# Designing a nanobody against a Bradyrhizobium phage tail assembly protein

This site on a phage tail assembly protein from Bradyrhizobium mixes two kinds of chemistry. Aromatic rings, aliphatic side chains and prolines lie among charged groups, including an aspartate in a loop and arginines along a helix. A binder has to cover nonpolar surface without cutting those charges off from water or a partner.

Target sequence: MADGENLNGTAAEPKPAAAPDDKIRITLDKQVVAHGEKISELVFREPTGADIEAAGVPATIDFSVDPPRIAFNQREMSAMMVQLAGVPPSTIKNLSSQDWINAAWRLSRFFVPRLTI

Starting nanobody (VHH) sequence: EVQLVESGGGVVQPGGSLRLSCAASGFTISLVNMYWYRQAAGIERELIARISKEGGTTYVDSVKGRFTISRDNSENTMYLQMNSLRAEDTGLYYCAKYEWDYDDFRFELIWGQGTLVTVSS

The two are predicted to dock like this:
């Protein structure tokens, strides 16, 4: 009996789930232009050794202070974003500061080594 | 998975010595900075000794010349040799390391349960 929404069940059909993948997806606070189109999302694939060879290692742990801190190389991080998202460099340069910083922190998991293995 | 287990505490007389051990698992101690803290009753934990991943050591003034931090990388174990113990050295001793939280993007200090050192006549 408390199924009044059953009469409006046209919206009950499941939406397709996003396919599982190993990519990092960032919803942008501010749209940017990539390839002539406005986008509101950056999608980063997992980096490879070739990406590191081309762009560098954009995040490291600085142990010279306590607590340690993550140190970004901003130029290498932006270059890595370009490679991993497949967007022009101008797209990354035009990110808001908050969107750039959020993306950098999300990508840092690929470059800050897991010293526990 | 990361664990630190302190041991070697006990009751000693003033002027005595103890050697504390910190057995580490789930990480390699030579790749990070490692720390000894102590906590006396009614006081916040205080850093007393540090060994950097490069092997450099530093101490607070109250323990300089009496305590020696070291590590055995083949056993993945850190030590604190405590000599010339005083009543004020009584407390719970912890080994510690910073761990990066990949989800919260912050370093958090982790430590074991501690080992009790009591200096009394």
């Amino acid at each position: 009996m408390a199924d009044g929404e059953n009469l409006n069940g046209t919206a009950a059909e499941p939406k397709p789930a996003a396919a599982p993948d190993d990519k990092i997806r960032i919803t942008l606070d501010k749209q940017v232009v990539a390839h002539g189109e406005k986008i509101s999302e950056l999608v980063f694939r997992e980096p490879t050794g070739a990406d590191i060879e081309a762009a560098g290692v954009p995040a490291t742990i600085d142990f010279s202070v306590d607590p340690p801190r993550i140190a970004f190389n901003q130029r290498e991080m932006s270059a890595m974003m370009v490679q991993l998202a497949g967007v022009p460099p101008s797209t990354i340069k035009n990110l808001s500061s908050q969107d750039w910083i959020n993306a950098a922190w999300r990508l840092s998991r690929f470059f800050v080594p897991r010293l526990t293995i | 998975e990361v664990q630190l287990v302190e041991s070697g505490g006990g009751v000693v007389q003033p002027g005595g010595s103890l050697r504390l051990s910190c057995a580490a698992s789930g990480f390699t101690i030579s790749l990070v900075n490692m720390y000894w803290y102590r906590q006396a009753a009614g006081i916040e934990r205080e850093l007393i000794a540090r060994i950097s991943k490069e092997g450099g050591t530093t101490y607070v003034d109250s323990v300089k010349g009496r305590f020696t931090i070291s590590r055995d990388n083949s056993e993945n174990t850190m030590y604190l040799q405590m000599n010339s113990l005083r009543a004020e050295d009584t407390g719970l001793y912890y080994c510690a390391k910073y761990e990066w939280d990949y989800d919260d993007f912050r370093f958090e200090l982790i430590w074991g349960q501690g080992t009790l050192v009591t200096v009394s006549s």

Every structure and binding outcome here comes from computational prediction, and none is measured. Residues are numbered sequentially along each chain, without an antibody numbering scheme. Each step makes one change to the parent, meaning the best design so far.

## CDR2 and CDR1 at the target's loop and C-terminal end

Step 1. With R50K, the binder is predicted to grip the target about the same, so the starting design remains the parent. In CDR2, Arg50 rests against target Asp66 and forms a salt bridge with it. Lysine keeps the bridge but loses the packing, and binder Phe105 also loses touch with target Arg106. Either positive side chain appears to serve.

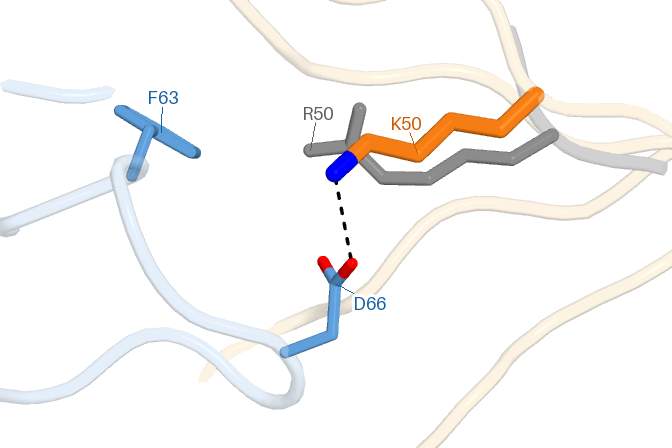
R50K beside target Phe63 and Asp66, with the old side chain in gray, the new one in orange and target residues in blue. These views use one predicted model apiece and draw its polar contacts as dashes; the text counts only contacts that most of the models share.

Step 2. The prediction for F27G is a neutral change, and it is not kept. Phe27 in CDR1 only grazes target Leu115 and Thr116, while glycine retains a faint contact with Thr116. Binder Val32 now meets Leu115. A ring so lightly engaged probably has little to lose.

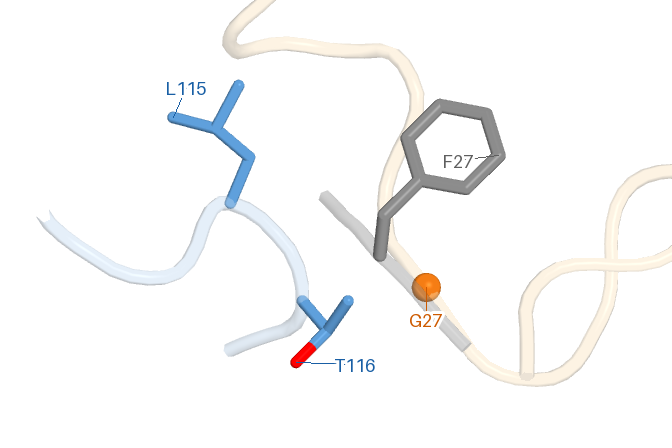
F27G near target Leu115 and Thr116.

Step 3. According to the structural model, L31F leaves binding essentially unaffected, and the parent stands. Leu31 in CDR1 lies against target Leu115, whereas phenylalanine gives this up and just brushes target Phe63. Binder Val32 again picks up Leu115, which may offset the loss.

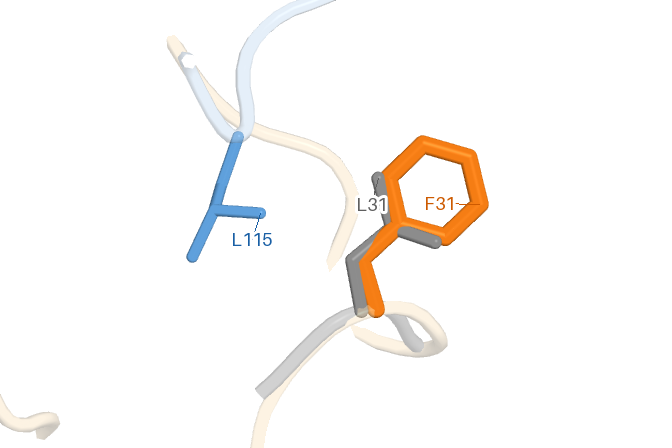
L31F shown with target Leu115.

## CDR3 along the target's helix

Step 4. With Y102D, the modelled grip is about the same, and the change is set aside. Tyr102 in CDR3 contacts target Arg109, Val112 and Arg114 and hydrogen-bonds to the backbone of Val112 and Pro113. Aspartate keeps only Arg109, with which it adds a salt bridge. The charge pair may make up for the smaller footprint.

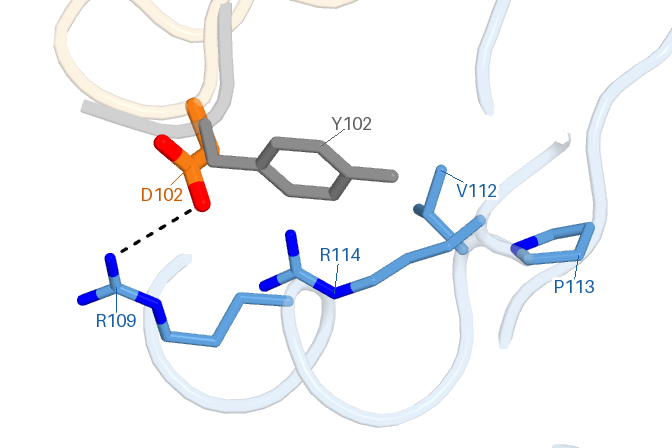
Y102D with target Arg109, Val112, Pro113 and Arg114.

Step 5. In summary, F105H is computed to be neutral, so phenylalanine stays. The binder's Phe105 leans on the target's Trp105 and Arg106, and histidine holds on to Trp105 alone. A smaller, more polar ring seems sufficient against the tryptophan.

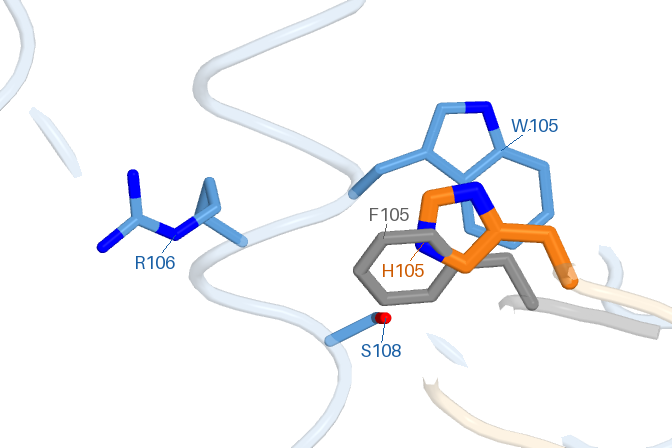
F105H with target Trp105, Arg106 and Ser108.

## Around target Phe63 and Arg109

Step 6. The structural model finds binding little altered by K53I, which is not carried forward. Lys53 in CDR2 sits against target Phe63, as does isoleucine, suggesting that this contact needs no charge. Elsewhere, binder Tyr102 stops packing against target Val112, and binder Phe105 parts from target Arg106.

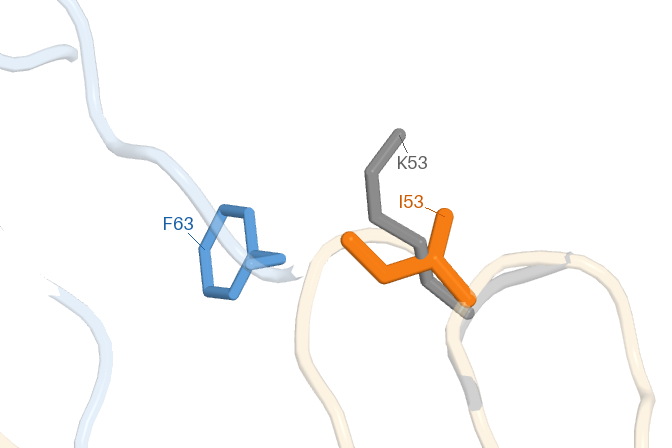
K53I beside target Phe63.

Step 7. With K53R, the binder is predicted to grip better, and this variant becomes the parent. Arginine contacts target Phe63 as lysine does, while binder Tyr102 loses its packing with target Val112. The flat guanidinium group may suit an aromatic face better than lysine or isoleucine does, but the contacts alone do not explain the gain.

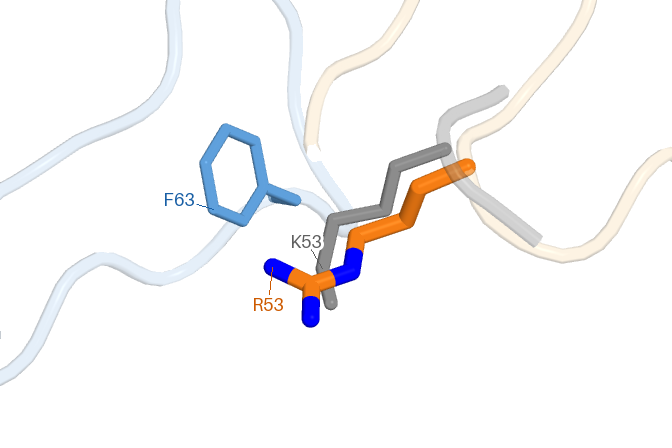
K53R beside target Phe63.

Step 8. The computed verdict on Y102F is neutral, and the parent keeps tyrosine. In this parent, Tyr102 touches target Arg109 and Arg114 and hydrogen-bonds to the Val112 backbone. Phenylalanine, lacking the hydroxyl, keeps the arginine contacts and trades the bond for nonpolar contact with Val112, apparently an even exchange.

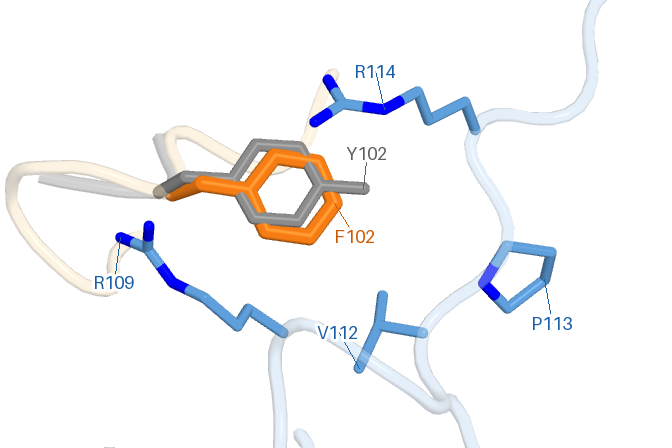
Y102F with target Arg109, Val112, Pro113 and Arg114.

Step 9. According to the model, N33L decreases binding, and it is dropped. Asn33 in CDR1 lies against target Phe63 and hydrogen-bonds to its backbone. The leucine variant cannot be placed reliably, so its contacts are unknown. Leucine is similar in size but has no side-chain amide, which points to the hydrogen bond as the likely loss.

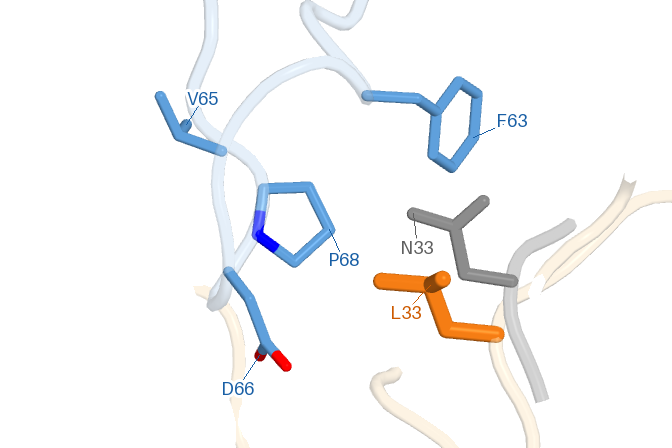
N33L with target Phe63, Val65, Asp66 and Pro68.

## The target's strands and terminal residues

Step 10. With F107D, the predicted grip is far worse, and the parent is unchanged. Phe107 in CDR3 nestles among target Ile61, Pro68, Arg69 and Ile70, and the model finds no dependable arrangement for the variant. Aspartate probably fails to cover this largely nonpolar patch and is costly to strip of water, even with Arg69 nearby.

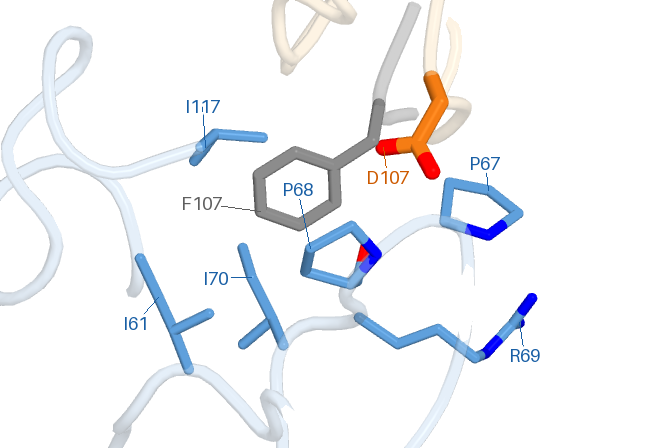
F107D with target Ile61, Pro67, Pro68, Arg69, Ile70 and Ile117.

Step 11. F27H amounts to a neutral change in the prediction and is not adopted. Both rings merely skim target Leu115, Thr116 and Ile117, and binder Tyr102 regains its packing with target Val112. Together with the glycine result, this suggests that binder position 27 contributes little to the interface.

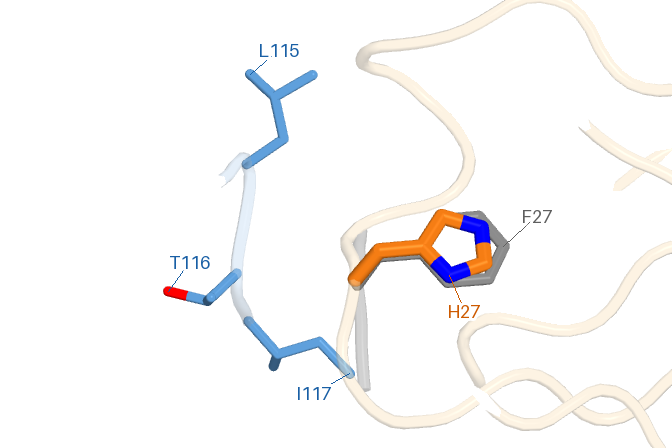
F27H near target Leu115, Thr116 and Ile117.

Step 12. In the structural model, F107K decreases binding, so binder Phe107 stays. The variant has no trustworthy placement to compare with the ring's seat on target Ile61 and Pro68 through Ile70. Both charges now fare poorly here. The smaller penalty for lysine could reflect its longer hydrocarbon stem.

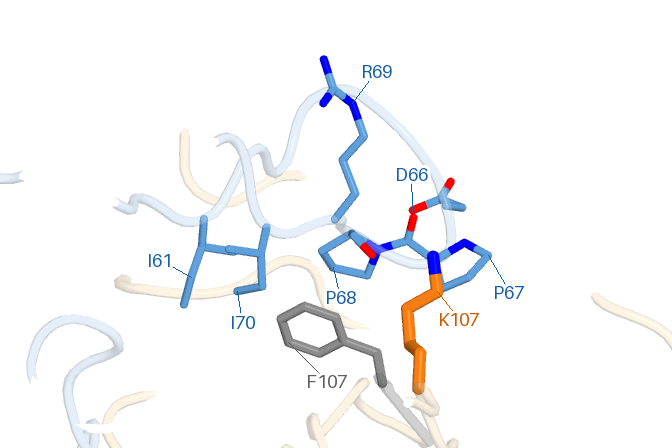
F107K laid onto the parent's pose, with target Ile61, Asp66, Pro67, Pro68, Arg69 and Ile70.

## CDR3 between the target's helix and proline loop

Step 13. With F105G, the binder is expected to grip worse, and the change is discarded. Binder Phe105 rests on target Trp105, which glycine scarcely reaches. Since histidine is tolerated, the likely need is for a side chain large enough to cover the tryptophan. Glycine may also loosen CDR3.

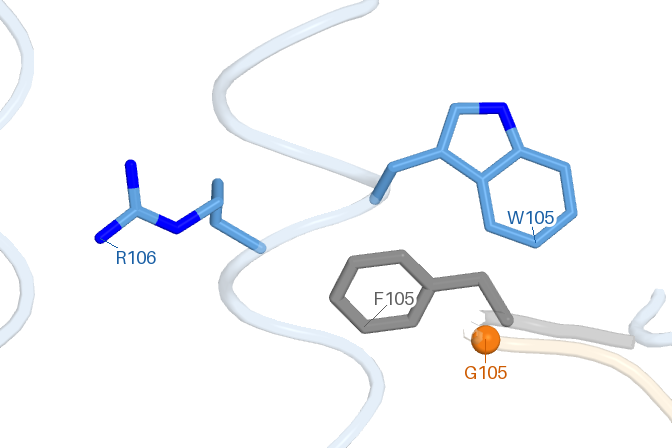
F105G with target Trp105 and Arg106.

Step 14. The summary for W100V is a predicted improvement, and it joins K53R in the parent. Trp100 in CDR3 presses against target Ile70, Trp105 and Val112, whereas valine makes only glancing contact with Ile70 and Trp105. Binder Tyr102 gives up its hydrogen bond to the Val112 backbone and gains target Ile70, Trp105 and Ser108. The benefit is plausibly indirect: removing a bulky ring lets another settle against this surface.

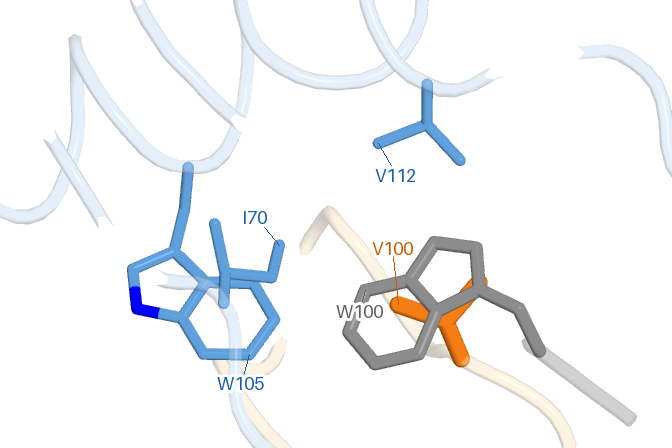
W100V with target Ile70, Trp105 and Val112.

Step 15. According to the model, Y98L decreases binding sharply, and tyrosine is retained. Tyr98 in CDR3 lies against target Pro67 and Pro68, while the leucine variant yields no convincing complex. Aromatic faces pair well with proline rings, and a branched aliphatic side chain probably cannot reproduce that fit.

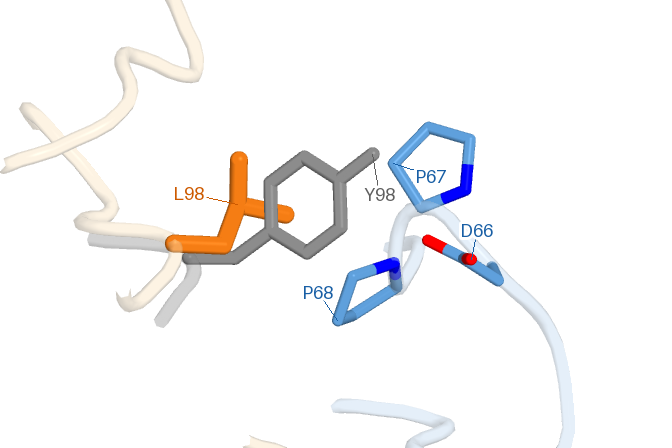
Y98L with target Asp66, Pro67 and Pro68.

Step 16. With Y102F, now made alongside Val100, the binder is predicted to grip better, and the change is kept. Tyr102 contacts target Ile70, Trp105, Ser108 and Arg109. Phenylalanine lets go of Trp105 and adds Val112 and Ile117. Target Ile117 also gains contact with binder Val100 and a backbone hydrogen bond from binder Lys97. Binder Leu31 meets target Thr116, while binder Arg50 loses its packing with target Asp66.

The same change is neutral in step 8, and the two parents differ only by W100V. A reasonable reading is that the ring now occupies a more nonpolar setting, where the hydroxyl is a burden.

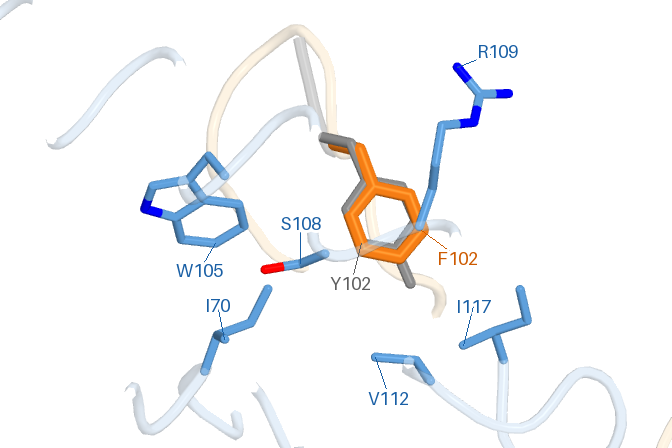
Y102F with target Ile70, Trp105, Ser108, Arg109, Val112 and Ile117.

## The whole interface

The best design carries K53R/W100V/Y102F. It is predicted to bind far better than the starting nanobody, and its interface is modelled with confidence.

Final sequence: EVQLVESGGGVVQPGGSLRLSCAASGFTISLVNMYWYRQAAGIERELIARISREGGTTYVDSVKGRFTISRDNSENTMYLQMNSLRAEDTGLYYCAKYEVDFDDFRFELIWGQGTLVTVSS

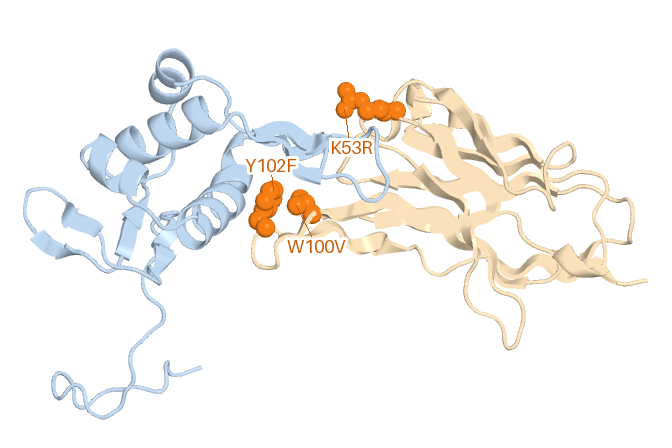
The final complex, with the target in pale blue, the binder in pale orange and the K53R/W100V/Y102F side chains as orange spheres.

The predictions favor an interface carried by aromatic residues in CDR3. Binder Tyr98 covers target Pro67 and Pro68, and binder Phe107 covers the patch around target Ile61 and Ile70. Binder position 105 does well with a ring, phenylalanine or histidine, against target Trp105. More bulk is not always preferred: the smaller Val100 paired with Phe102 is the favored combination, reaching target Ile70, Val112 and Ile117.

At target Phe63, the predictions favor binder Asn33 for its backbone hydrogen bond, and arginine over lysine or isoleucine at position 53. Target Asp66 is met by a positive residue at binder position 50 and a hydrogen bond from Tyr35. Binder Asp103 pairs with target Arg106, although neither it nor Tyr35 is tested by a change. Binder positions 27 and 31 tolerate the replacements tried.

The changes to avoid, on these predictions, are a charge at binder position 107, leucine in place of Tyr98 or Asn33, and removal of the side chain at position 105.